# Reading Side-Chain Swaps in a Nuclease Minibinder

The target is a nuclease, or possibly one domain of it: MSRAYYRKRSEATEQERVINWATFYAKDFPELDLLHHIPNGGSRNQLEAANLKRQGVKAGVPDLCLPVARNGKHGLYVEMKWGKNKTTEKQDWWLEQLRQQGYETAVCWTAEEAMDTIAGYLGVVEQTGRKVEE

The starting minibinder: MSREERHALERELGARIEAAVEGGDLEELARLIREAAAAVEETGRPQFKLLLIMLRNAYERTREAQQ

Computed backbone of the complex, before any changes:
Amino acid sequence: MSRAYYRKRSEATEQERVINWATFYAKDFPELDLLHHIPNGGSRNQLEAANLKRQGVKAGVPDLCLPVARNGKHGLYVEMKWGKNKTTEKQDWWLEQLRQQGYETAVCWTAEEAMDTIAGYLGVVEQTGRKVEE
Amino acid sequence: MSREERHALERELGARIEAAVEGGDLEELARLIREAAAAVEETGRPQFKLLLIMLRNAYERTREAQQ
């Protein structure tokens, strides 16, 4: 029997896979070290949740931010979802506000979608097959 | 290969890469490069283009370390 733990897929597992993917590729694509999670709630500890809210945590802010300028955008925000879950009104408002401020945004239901979105935003085509300065 | 099989392999691909790099396995890295190149040709997905670049870099570093 395998010693590996199997975790059921969820929003959390998909987000973890995106973060692990970014860490793995950062050696070759240093911009991925800037990808980070923005806490937007979800603490099970009521005192901790209240303290974070007082410190500026806001519901509806997208889960991930890549603060790397590309293609005329100031950065990329990604909202992670899973299954048939939909964005909330607060999430929709944040996504629209961020777009109006010159950020690229995306909503992704799997780690694979998020990875494609992030890689596409970084424009990896320019780096295909080339590493050494010409 | 079915879509379901491809998704399962995608989830395990990192382990193959790490093992090949750790073991200095140029033959496995070359196989991975061919698979990534085929995936790029077939799908055009940015994730696979990034993978192909990373694998080529890993192959070259491994090759140079063995010279």

All structures and binding outcomes here are model predictions, and none is an experimental result.

## 1. I17Y and M54W

What happens when binder positions 17 and 54 both turn aromatic?

Prediction: The modelled interaction gets much weaker, and the start remains the running best. I17 on helix 1 originally touches target F24, while M54 on helix 3 meets target F24, Y25 and D28. The larger rings may crowd this patch, but the mutant cannot be placed reliably.

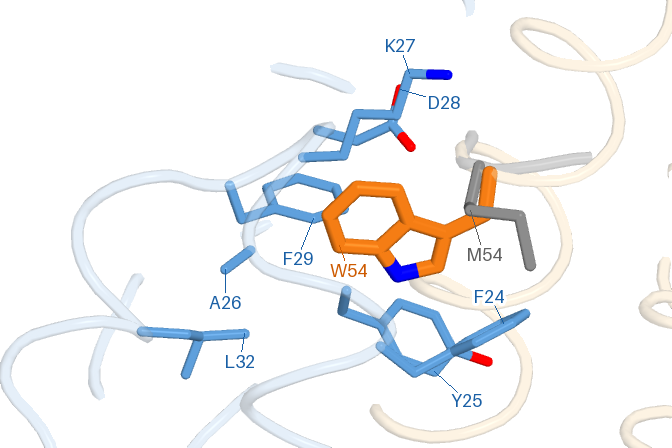
M54W overlaid on the earlier pose near target F24, Y25 and D28, with the old side chain gray, the new orange and target residues blue. Only one of the repeated predictions is pictured each time, with dashes for its possible hydrogen bonds; the text counts only contacts that most of the models share.

## 2. P46L

Does helix 3 need its proline at 46?

Prediction: With leucine, binding is about as likely, so the start stays. Proline rests on target A119 and G120, whereas leucine reaches D116, A119 and V125, apparently an even trade.

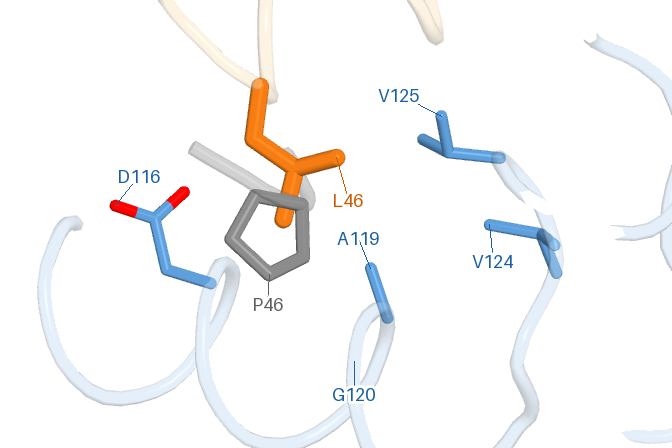
P46L beside target D116, A119, G120 and V125.

## 3. E10M

What if methionine replaces a glutamate on helix 1?

Prediction: This mutant is far more likely to bind, by the model, and becomes the running best. Binder E10 sits near another negative charge, target E112. Methionine lies against that residue instead, and binder R11 gains a salt bridge to it. Relief of charge repulsion probably explains much of the gain.

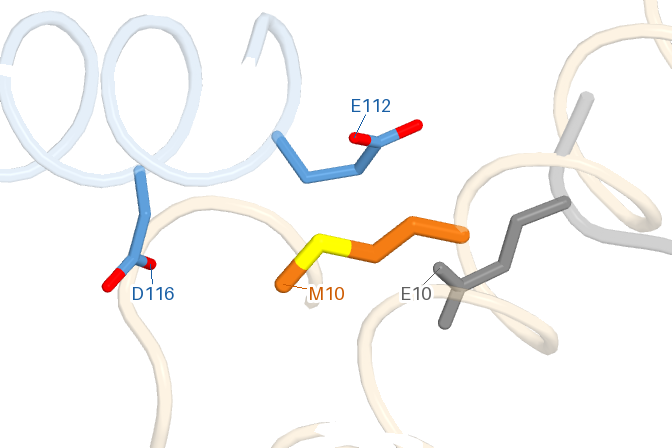
E10M beside target E112 and D116.

## 4. P46Y and M54L

How does helix 3 fare with tyrosine at 46 and leucine at 54?

Prediction: Binding becomes far less likely, and neither swap is kept. The original residues touch separate target patches, around A119 and around Y25. With no dependable structure for the mutant, contacts cannot explain the loss.

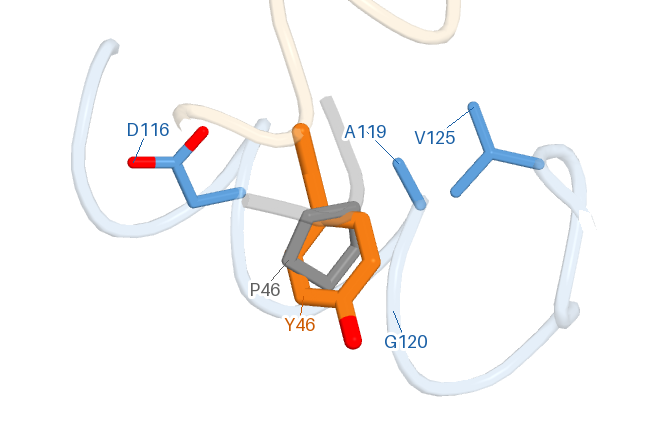
P46Y with target D116, A119, G120 and V125.

## 5. P46K and L51W

What about lysine at 46 together with tryptophan at 51?

Prediction: The modelled interaction weakens sharply, so the running best stands. Lysine keeps proline's contact with target G120 but loses A119, while tryptophan, like leucine, touches target Y25. Binder Q47 also loses its backbone hydrogen bond to target D116. This mutant alone cannot separate the two swaps.

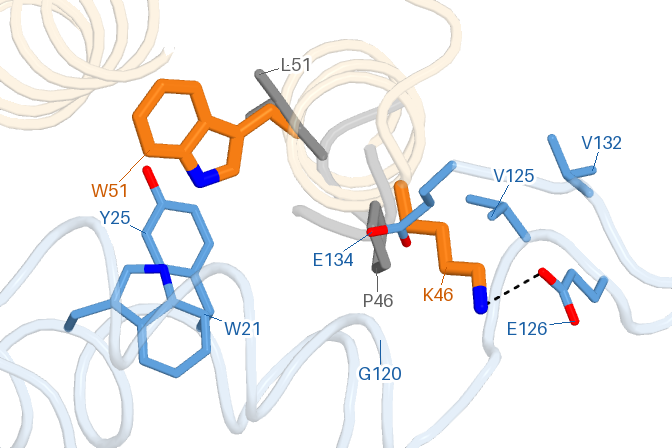
P46K and L51W with target W21, Y25 and G120.

## 6. L51W

What does that tryptophan do alone?

Prediction: The modelled interaction gets much stronger, and L51W joins E10M in the running best. Tryptophan preserves the packing against target Y25 and adds a hydrogen bond to it, which leucine's side chain cannot make. Binder Q47 gains a hydrogen bond to target W21. By inference, P46K drives the previous loss.

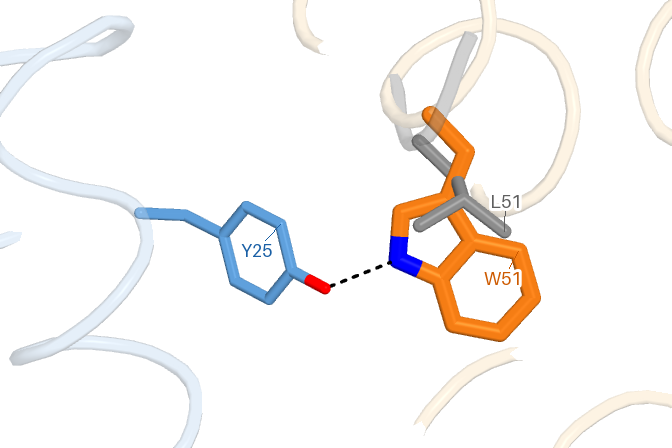
L51W beside target Y25.

## 7. L50W

How does another tryptophan do next door, at 50?

Prediction: By the model, this mutant is less likely to bind, so L50 stays. Leucine nestles among target Y25, F29 and V124. Tryptophan reaches further, to target L32 and L122, but leaves Y25, and binder N57 loses its hydrogen bond to target D28. The added bulk seems to unsettle neighbouring contacts.

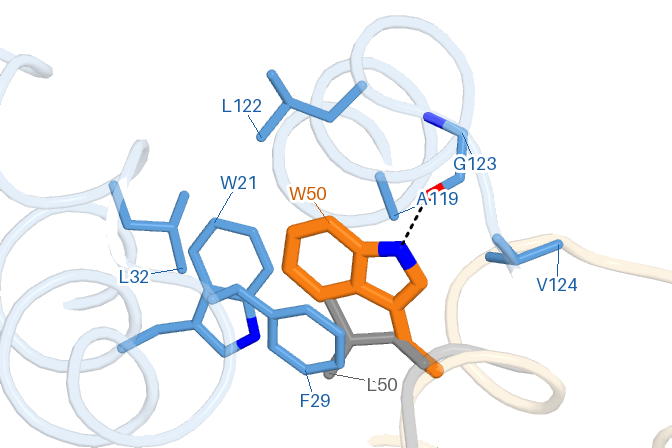
L50W among target W21, F29, L32, L122 and V124.

## 8. P46I and Q47L

What comes of branched, nonpolar side chains at 46 and 47?

Prediction: Modelled binding is much weaker, and both swaps are dropped. Isoleucine retains proline's contacts with target A119 and G120. Leucine adds target M115 but gives up glutamine's hydrogen bond to W21, and binder R6 loses its salt bridge to target D116. These polar losses may matter, though neither swap is isolated.

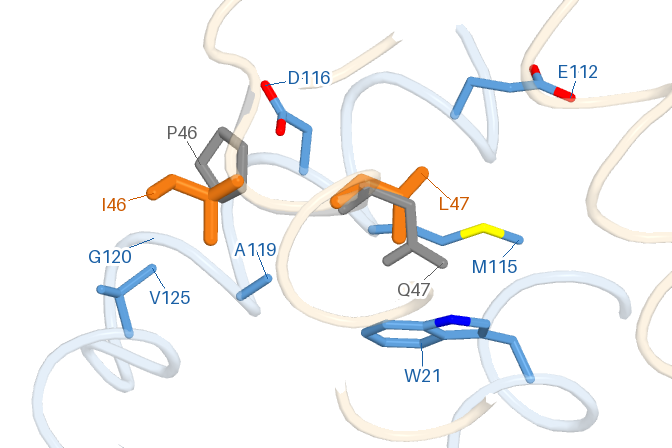
P46I and Q47L near target W21, M115, D116 and A119.

## 9. L50I and L52E

Suppose one leucine becomes isoleucine and another glutamate: what follows?

Prediction: The mutant is much less likely to bind and is set aside. Binder position 50 loses target Y25 and F29, touching only A119 and V124. Position 52 lets go of target E126, and the binder shifts. Altered branching or repulsion between the glutamates could be responsible.

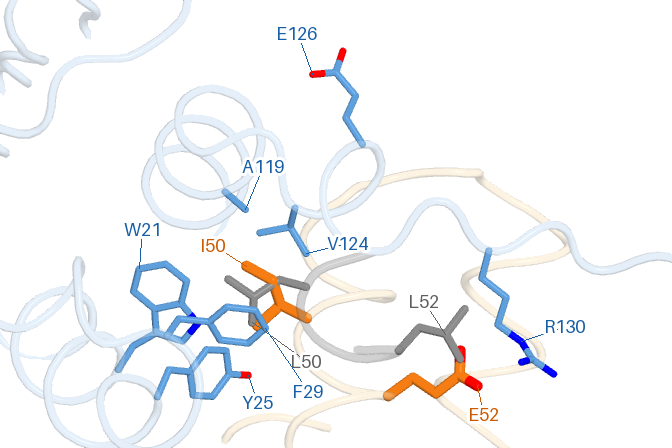
L50I and L52E with target Y25, F29, V124 and E126.

## 10. Q47F and M54F

How does the target receive phenylalanines at 47 and 54?

Prediction: The modelled interaction strengthens, and both swaps enter the running best. F47 forgoes glutamine's hydrogen bond to target W21 but still lies against it, adds M115 and keeps the backbone hydrogen bond to D116. F54 contacts target F24 as well as methionine's partners, Y25 and D28. Rings plausibly suit this aromatic surface, though the credit belongs to the pair.

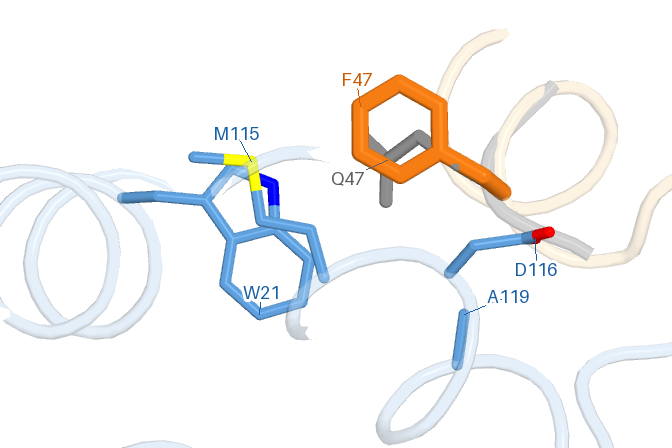
Q47F beside target W21, M115 and D116.

## 11. I53V

Does trimming one carbon from position 53 matter?

Prediction: Modelled binding holds steady, and I53 stays. Valine still reaches target F29 and also touches E126, so the extra carbon appears dispensable.

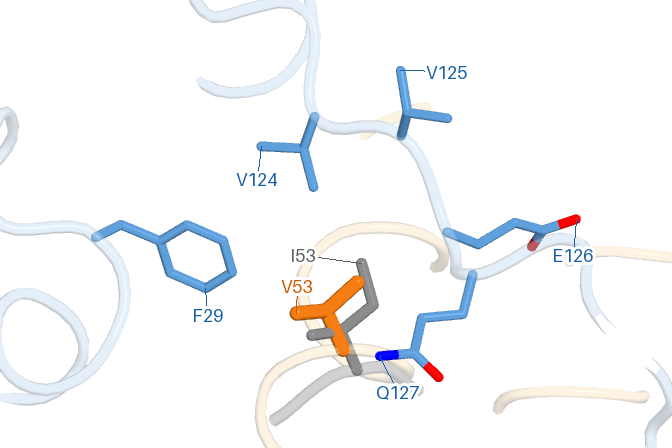
I53V near target F29 and E126.

## 12. I17F

What does phenylalanine do at 17, facing the target's aromatic residues?

Prediction: It makes binding far less likely, by the model, and is not kept. Isoleucine only grazes target F24 and Y25. Phenylalanine presses against both, but binder L50 and W51 lose their hold on Y25, hydrogen bond included. The new ring seems to displace more valuable contacts.

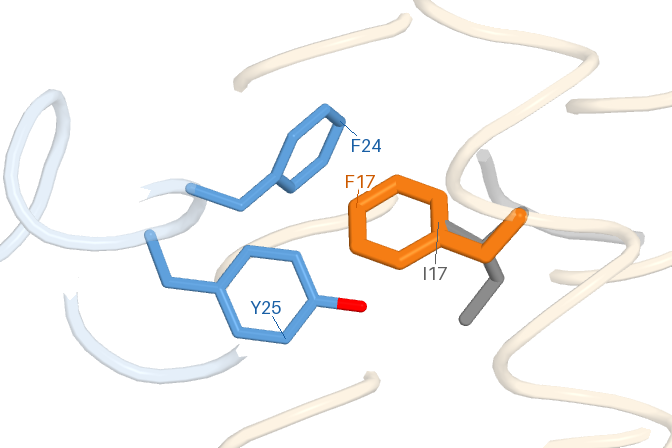
I17F beside target F24 and Y25.

## 13. I53V and A58S

What if valine at 53 comes with serine at 58?

Prediction: The likelihood of binding is about the same, leaving the running best in place. Valine maintains the contact with target F29, and neither alanine nor serine at 58 consistently reaches the target.

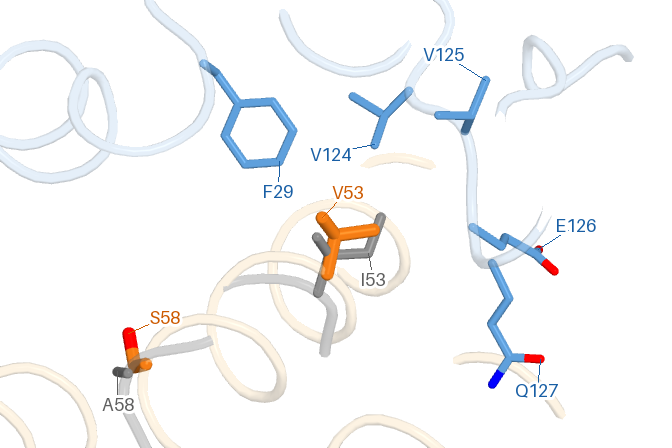
I53V and A58S with target F29, V124 and E126.

## 14. M10K and I17M

How does helix 1 fare with lysine at 10 and methionine at 17?

Prediction: A much weaker modelled interaction rules this mutant out. Lysine might be expected to pair with target E112, yet it loses methionine's contact there and finds no lasting partner. M17 settles on target Y25, the binder shifts, and binder R3 loses its salt bridge to target E113. Either swap could be the cause.

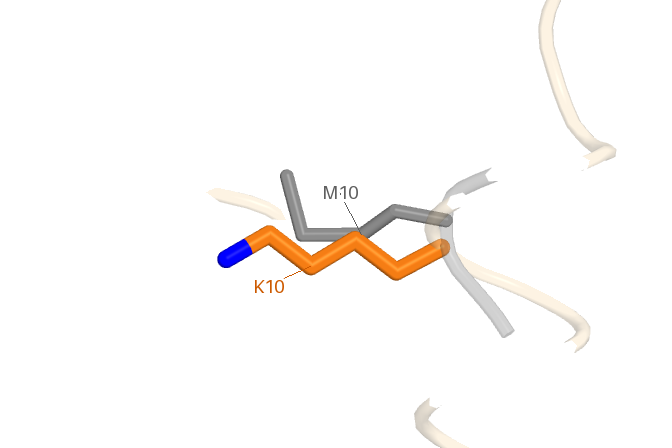
M10K, with the old binder overlaid on the new pose and no target residue near enough to draw.

## 15. A58S

What does serine at 58 do by itself?

Prediction: The modelled interaction is essentially unchanged, and A58 stays. Neither side chain steadily engages the target, so the added hydroxyl presumably has little to offer.

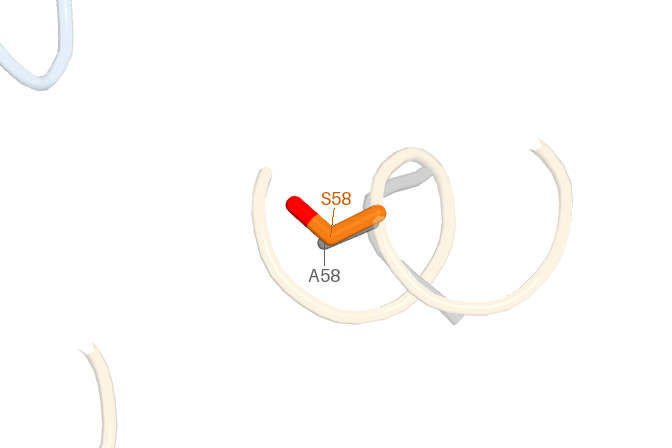
A58S, with no target residue within drawing range.

## 16. W51Y and F54L

Can tyrosine and leucine stand in at 51 and 54?

Prediction: Together they make binding much less likely, so W51 and F54 remain. Tyrosine still touches target Y25 but hydrogen-bonds to W21 instead. Leucine trades target F24 for F29, and binder L50 loses target Y25. The smaller pair probably fits the aromatic patch less well.

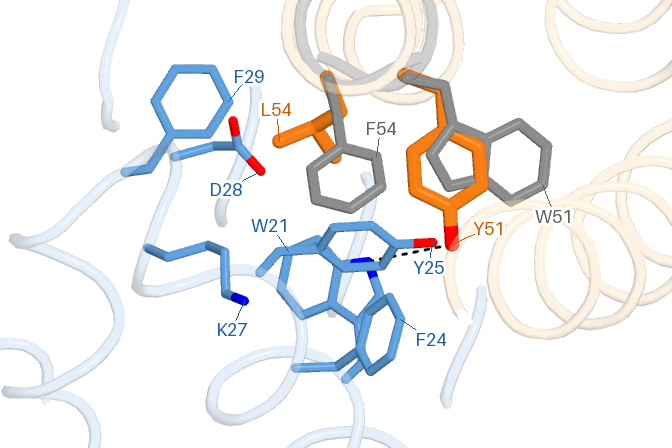
W51Y and F54L near target W21, F24, Y25 and F29.

## 17. A15L

What is the effect of a larger side chain at 15 on helix 1?

Prediction: Modelled binding stays level, and the swap is not carried forward. Leucine, like alanine, makes no consistent target contact. Binder R11 loses its salt bridge to target E112 at no evident net cost.

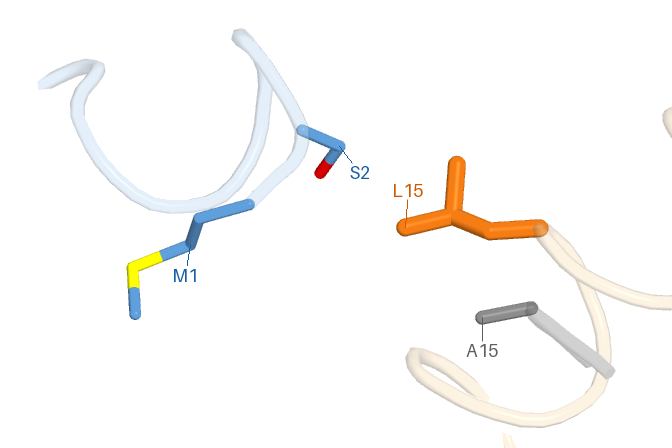
A15L with target M1 and S2.

## What this target wants

The best design overall is mutant 10, which carries E10M, Q47F, L51W and M54F and is predicted to be far more likely to bind than the start.

Its sequence: MSREERHALMRELGARIEAAVEGGDLEELARLIREAAAAVEETGRPFFKLWLIFLRNAYERTREAQQ

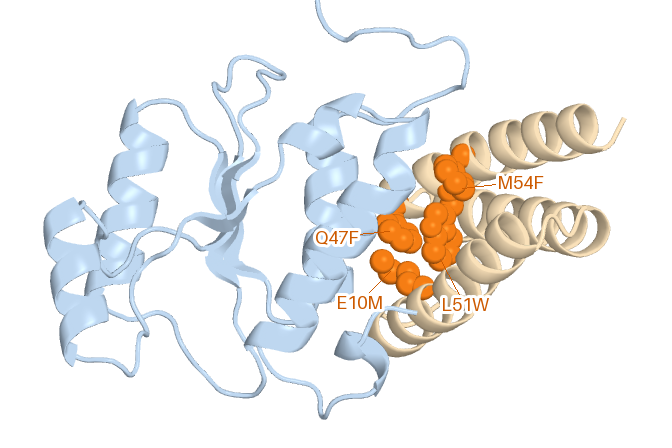
The final complex, with the target pale blue, the binder pale orange and side chains that differ from the start as orange spheres.

The predictions favor a hydrophobic face on binder helix 3 covering target W21, F24, Y25 and F29. That means tryptophan at 51 to pack and hydrogen-bond with Y25, phenylalanines together at 47 and 54, and leucine at 50. Proline or leucine serves at 46, and isoleucine or valine at 53.

Around that core, they favor uncharged methionine at binder position 10, beside target E112. Binder arginines pair with the target's acids: R3 with E113, R11 with E112, R6 and R45 with D116, and R61 with D28.

The predictions argue against glutamate at binder position 10, tryptophan at 50, a ring at 17 and probably lysine at 46. A larger side chain is worth having only if its new contacts outweigh those its neighbours lose.